User: The target is adenine phosphoribosyltransferase.

Target sequence: MKDQAERQTWRVDVEGYPLDLPIVPINDELAISLMMVIDLGVKFGAHVGTELARKIVPLEPDIIVGPATLGIPVAIEVTRALGLDDYVVLQKSPKLHLSDALVQTLTSITSKGEQRILLDRAAIPLIEGKRVVVVDDVVASGSSLKGALELVRQAGGNVVGAGVILTEAQDWRETLGADVETLVSLGHIPQFQPDAQGRWTPIPGT

Starting binder: MTKLEKLIKAMAEKAKEMAEKLAAERGERPGSDSAEDVDEVIDSVFSPEDLAELTPQERDQLAYIRRLAYKDGLDVFLQYL

Co-folded model of the target and the binder:
Amino acid sequence: MKDQAERQTWRVDVEGYPLDLPIVPINDELAISLMMVIDLGVKFGAHVGTELARKIVPLEPDIIVGPATLGIPVAIEVTRALGLDDYVVLQKSPKLHLSDALVQTLTSITSKGEQRILLDRAAIPLIEGKRVVVVDDVVASGSSLKGALELVRQAGGNVVGAGVILTEAQDWRETLGADVETLVSLGHIPQFQPDAQGRWTPIPGT
Amino acid sequence: MTKLEKLIKAMAEKAKEMAEKLAAERGERPGSDSAEDVDEVIDSVFSPEDLAELTPQERDQLAYIRRLAYKDGLDVFLQYL
Repeated sequence: MKDQAERQTWRVDVEGYPLDLPIVPINDELAISLMMVIDLGVKFGAHVGTELARKIVPLEPDIIVGPATLGIPVAIEVTRALGLDDYVVLQKSPKLHLSDALVQTLTSITSKGEQRILLDRAAIPLIEGKRVVVVDDVVASGSSLKGALELVRQAGGNVVGAGVILTEAQDWRETLGADVETLVSLGHIPQFQPDAQGRWTPIPGT
Repeated sequence: MTKLEKLIKAMAEKAKEMAEKLAAERGERPGSDSAEDVDEVIDSVFSPEDLAELTPQERDQLAYIRRLAYKDGLDVFLQYL
């Protein structure tokens, strides 16, 4: 069984850029296809930046925000393609090697029972009163993206949309609610279930 | 148990230790950890030799766990205890 499906892939079209993604079993009943944006090189990065920027331009953003870590390359490439210079990274925890001044500016603006997302106080002037688009690599559950959108709003930013390279399955729709209406993406991947032969096939409706 | 499964369990045990250490140092807020904390857990368990011995599918599974931990923090590893 394992030998027959040693490494199955899923082909996704990312706005004209084909990728073959490894299908990764999570358990006996579920698998996903994995896109590690940091492994795909700068030609893919530039393509992502260009194509997301094209969809984002109508939202007239002043600033792009990306969650660490995998949102960083997306934020850079979109910012470059929009002809902007500054971008903001949201962090998950204070960095231990940062100076005392950064510790004073990395106070938690949001807190909940699941995760903490941090905005450097020095970045608030780049966000407050500005039109903000949040970008990331993939949205699946939507919880990380929702937290990022909420944090930008708490900082006084005007969230005008979000952009991801891929949407995965459908759970993010309920999580994001009305914010789905201004979400842009470049492609979609399903989740996978085993067939009778143990091969991974798309789960209907994902 | 496969070598990968043993290493993943060791990784979960190490992640638990690190989360408890960080809570003691920073208060009681585990689960919102940096990419550096995630990489430290993985590197403390997986030697370069271990990584070289993984099959392509095993490397994909480790990469998925890493991505998930980057997004959701060290608590991701605890589900493998």

The structures and binding effects described here, however plausible, are predictions rather than measurements.

Does S32K+A63V make the binder less effective in the predictions?

Expert: Yes, far less effective. The binder's loop residue Ser32 hydrogen-bonds with target Ser93 and Arg116, while its Ala63, in helix 4, grazes target Leu34 and Met36. The mutant has no reliable placement. Lysine may be repelled by target Arg116, or valine may crowd the interface.

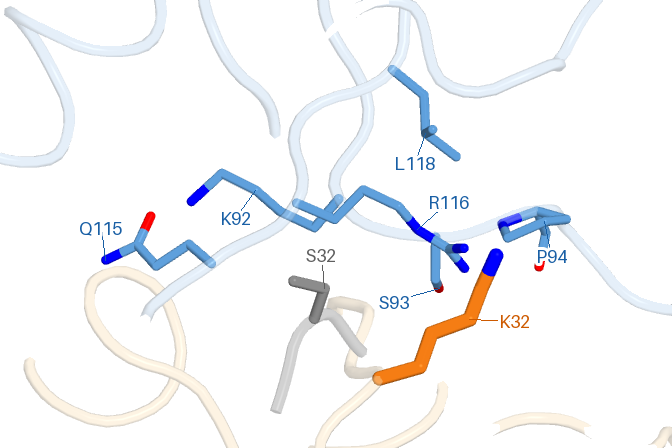
S32K is overlaid on the baseline pose near target Ser93 and Arg116, with the old side chain gray, the new one orange and target residues blue. In every panel, a dashed line is a polar contact in that particular model; the text goes by what most predictions agree on, which may be fewer bonds.

User: Indicate whether P56D+D60E+Y70T raises, lowers or preserves predicted binding.

Expert: It lowers it sharply. On binder helix 4, Pro56 brushes target Arg7, Asp60 forms a salt bridge with that arginine, and Tyr70 rests against target Leu70. No dependable complex emerges for the mutant. Glutamate could misplace the charge and threonine offers less packing surface, but their effects cannot be separated.

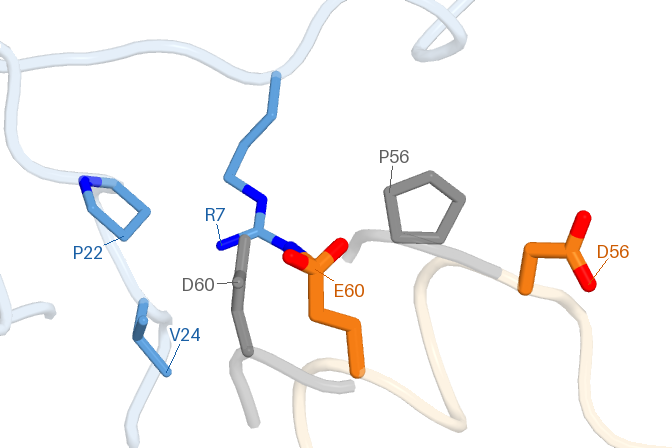
D60E and P56D are shown with target Arg7, Pro22 and Val24.

User: With R29K+E36R+D60N, would you expect a stronger or weaker binder?

Expert: Much weaker, with no trustworthy pose. The binder's loop position 29 stays positive, having sat near target Arg116, and its Glu36, in helix 2, has no steady contact to lose. Neutralizing binder Asp60 removes the charge that pairs with target Arg7, a plausible contributor.

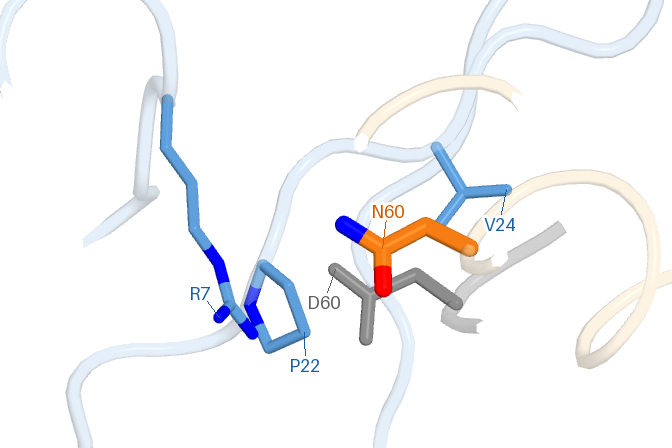
D60N appears beside target Arg7, Pro22 and Val24.

User: True or false: against the baseline, P56V+D60N+R67W changes predicted binding very little.

Expert: False; it deteriorates, and the placement becomes uncertain. Besides altering both binder residues near target Arg7, this replaces binder Arg67 in helix 4, which lies against target Leu34, Met36 and Leu70, bonds to Met35's backbone and pairs with Glu168. Losing two charged partners may matter, as may tryptophan's bulk.

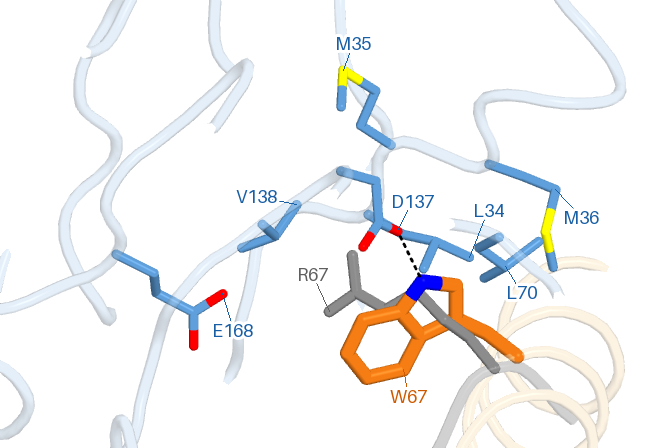
R67W is shown among target Leu34, Met35, Met36, Leu70 and Glu168.

User: After L78R, does predicted binding go down?

Expert: Yes, it goes down. Binder Leu78, in helix 5, has no lasting target contact, and the mutant cannot be placed confidently, so contacts give no explanation. Arginine might disturb the binder's own packing.

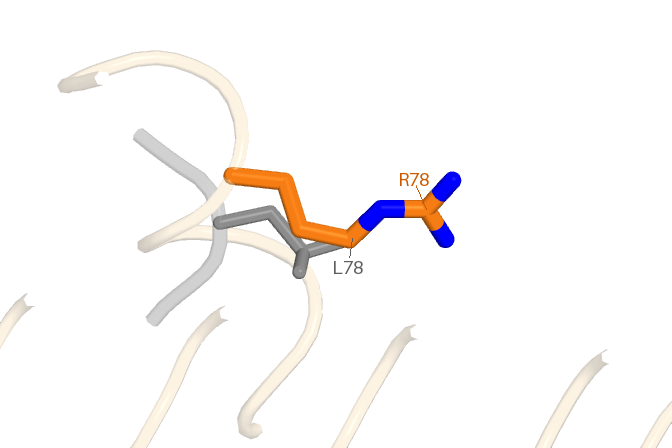
L78R is overlaid on the baseline pose, with no target residue close enough to draw.

User: Is R29P+D33A+L62V predicted to make the binder less effective?

Expert: No, about equally effective, so the starting design remains the baseline. In the binder's loop, Pro29 removes a positive charge near target Arg116, and Ala33 still skims target Ser93. Binder position 62, in helix 4, makes no steady contact either way. These positions seem peripheral, though opposing effects could cancel.

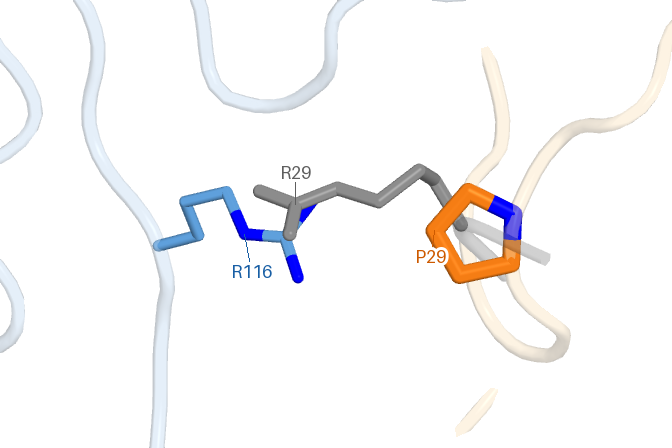
R29P is shown near target Arg116, with the old binder laid onto the new pose.

User: Does E36N+D37E raise, lower or preserve computed binding?

Expert: It roughly preserves it, and the baseline stands. Of these helix 2 residues, only binder Asp37 grazes the target, at Ser93, and neither replacement makes steady contact. Elsewhere, added packing against target Arg7, Met36 and Ile38 may offset the lost salt bridge to target Glu168.

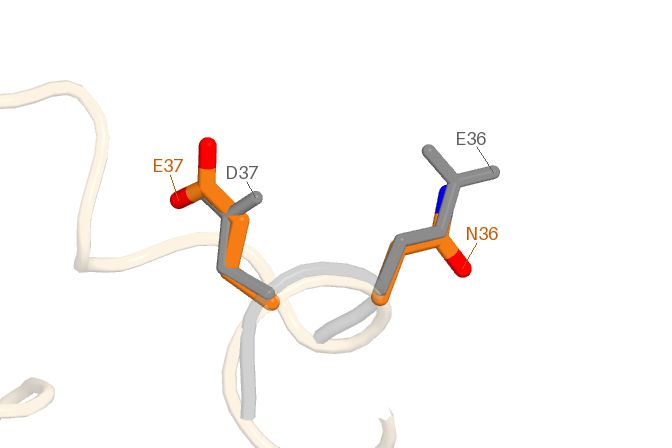
D37E and E36N are shown with the old binder laid onto the new pose and no target residue nearby.

User: Would you expect Y64L to give a stronger or weaker binder?

Expert: Stronger, and it becomes the baseline. At binder position 64, in helix 4, both tyrosine and leucine nestle against target Val24, Ile26, Ile32 and Leu34. This patch of strand residues is aliphatic, so a smaller side chain without a hydroxyl probably fits better. Binder Gln57 and Asp60 also gain packing against target Arg7 and Val24, respectively.

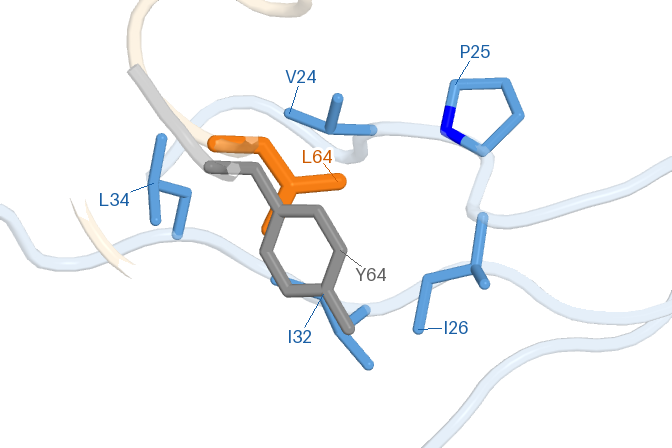
Y64L is shown with target Val24, Ile26, Ile32 and Leu34.

User: True or false: adding D75Y to this baseline barely changes predicted binding.

Expert: False; it worsens. Binder Asp75, in helix 5, has no steady partner, and tyrosine only brushes target Ser111, Glu114 and Gln115. Despite gains elsewhere, binder Leu64 loses target Ile26 and binder Arg67 loses its bond to target Met35, suggesting that helix 4 sits less well.

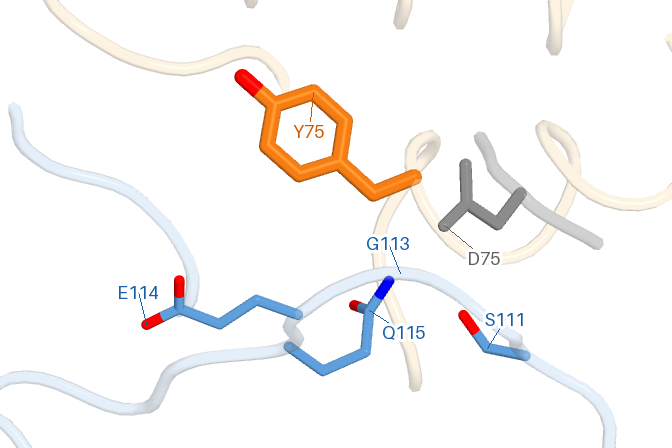
D75Y appears near target Ser111, Glu114 and Gln115.

User: Does modelled binding go down after D60Y+K71N+D72W?

Expert: Yes, steeply, leaving no credible pose. On binder helix 4, Lys71 forms salt bridges with target Asp136 and Asp137, and Asp60 forms one with target Arg7. Both binder charges vanish, while tryptophan adds bulk where binder Asp72 grazes target Thr110 and Gln115. Any of these could contribute.

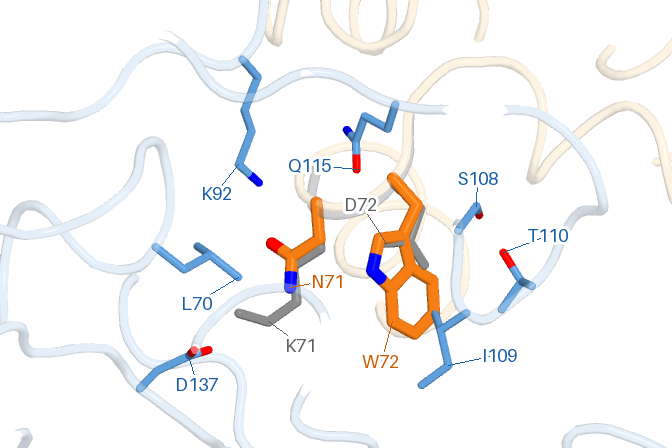
D72W and K71N are overlaid on the baseline pose near target Lys92, Thr110, Gln115 and Asp137.

User: Is Q57E+K71Q+D72E expected to make the binder less effective?

Expert: Yes, less effective. The pose shifts, and binder Gln71 merely grazes target Lys92 and Gln115, without lysine's salt bridges. Binder Glu57 keeps contact with target Arg7 but not Gln4, and binder position 72 remains marginal. The missing positive charge is a likely cause, though it is not isolated.

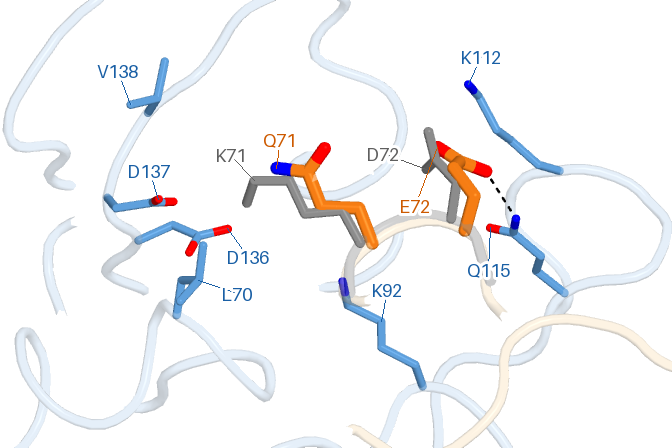
K71Q and D72E are shown with target Lys92, Gln115, Asp136 and Asp137.

User: Indicate whether V76I+Q79H raises, lowers or preserves predicted binding.

Expert: It lowers it. Both positions in binder helix 5 acquire contacts, isoleucine with target Thr110 and histidine with target Lys112, but binder Arg67 loses its bond to target Met35's backbone. As with D75Y, reaching this target loop may come at helix 4's expense.

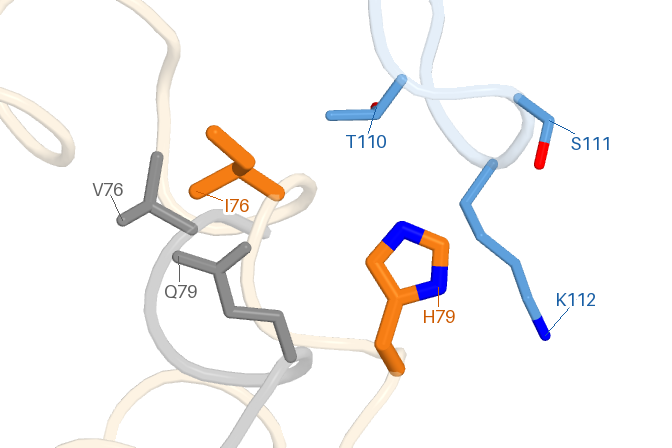
Q79H and V76I appear beside target Thr110, Ser111 and Lys112.

User: With D33A+P56L+R67Y, is the predicted binder stronger or weaker?

Expert: Stronger, and all three join Y64L in the baseline. Binder Tyr67 gives up arginine's hydrogen bond to target Met35, but keeps target Leu34, Met36 and Leu70 and adds Ile32. An aromatic ring plausibly suits that greasy surface. Binder Leu56 presses against target Gln4 and Arg7, where proline only grazed the arginine, while binder Ala33 stays peripheral. No single replacement can take the credit.

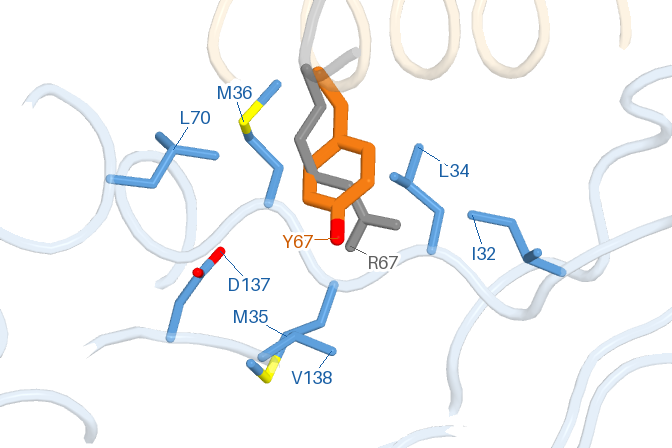
R67Y is shown among target Ile32, Leu34, Met36 and Leu70.

User: True or false: F46V+L51Y changes computed binding very little.

Expert: False; it improves, and both are carried forward. Neither the binder's loop position 46 nor its helix 3 position 51 steadily touches the target, before or after. Binder Ala33 gains a backbone hydrogen bond to target Gln115 while other contacts lapse. Contacts do not explain the gain, though internal repacking might.

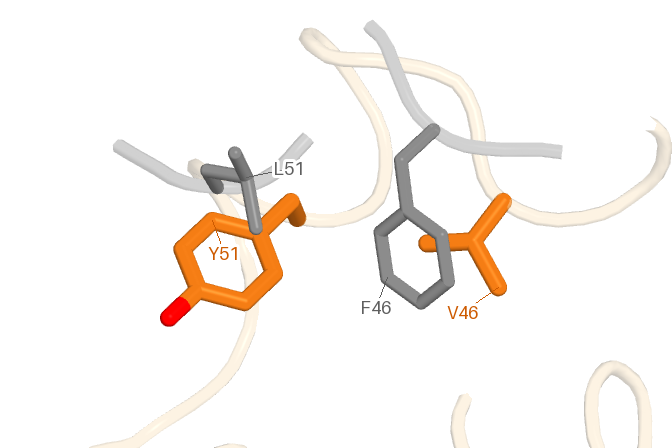
F46V and L51Y are shown with no target residue close enough to draw.

User: After L64Y, does predicted binding go down?

Expert: Yes, a long way. The restored tyrosine touches the same hydrophobic target residues as leucine, but binder Asp60 loses target Val24, and binder Ala33 and Tyr70 lose backbone hydrogen bonds. New contacts with target Asp3 and Lys92 apparently do not compensate. This reversal supports the inference that leucine fits the patch better.

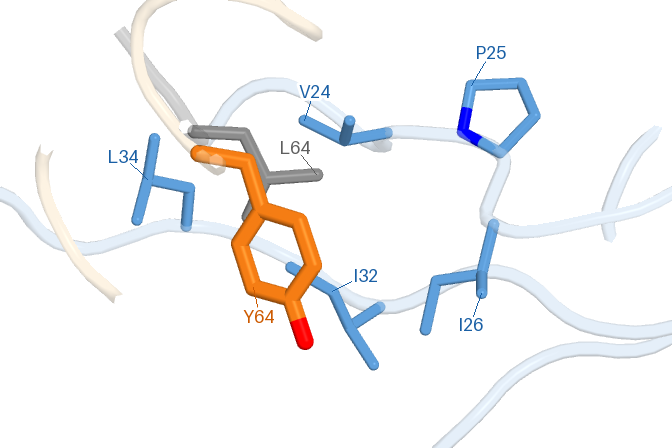
L64Y is shown with target Val24, Ile26, Ile32 and Leu34.

User: Does L56D+L64Y make the binder less effective in the predictions?

Expert: Yes, far less effective, so the baseline holds. Binder Asp56 lies against target Arg7 as leucine does, with no salt bridge appearing. Binder Tyr64 covers the same patch, and the binder's Ala33 and Asp60 again lose their contacts with target Gln115 and Val24. L64Y alone causes a large drop, leaving aspartate's effect unclear.

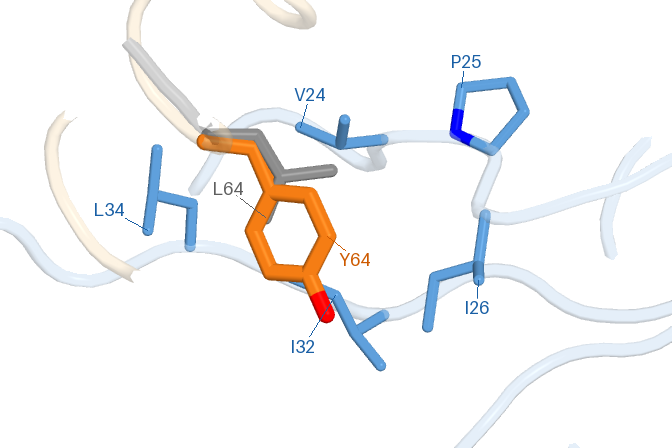
L64Y in this double mutant appears beside target Val24, Ile26, Ile32 and Leu34.

User: Which design is best overall?

Expert: The one carrying D33A+F46V+L51Y+P56L+Y64L+R67Y. It has a confidently modelled interface and is predicted to bind far better than the start.

Its sequence: MTKLEKLIKAMAEKAKEMAEKLAAERGERPGSASAEDVDEVIDSVVSPEDYAELTLQERDQLALIRYLAYKDGLDVFLQYL

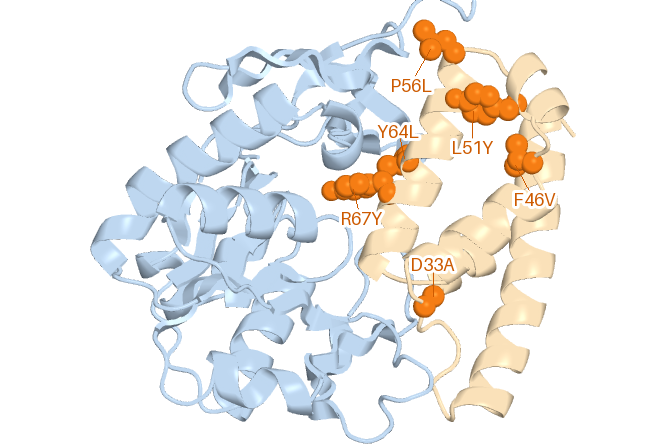
The whole final complex shows the target in pale blue and the binder in pale orange, with side chains that differ from the start as orange spheres.

User: What does this target want from a binder?

Expert: The predictions favor a binder helix 4 with a hydrophobic middle and a charge on either side. The clearest preference is leucine over tyrosine at binder position 64, facing target Val24, Ile26, Ile32 and Leu34. Binder Tyr67 and Tyr70 extend that packing over target Met36 and Leu70, and binder Leu56 rests on target Arg7. For the charges, binder Asp60 pairs with target Arg7, and binder Lys71 with target Asp136 and Asp137. Apart from position 64, these preferences rest on combined replacements.

The same caution applies to keeping a small hydrogen-bonding serine at binder position 32, and to the binder's Val46 and Tyr51, which help as a pair away from the interface. The predictions disfavor mutants that neutralize binder position 60 or 71, put arginine at 78, or add bulk to helix 5 where it faces the target.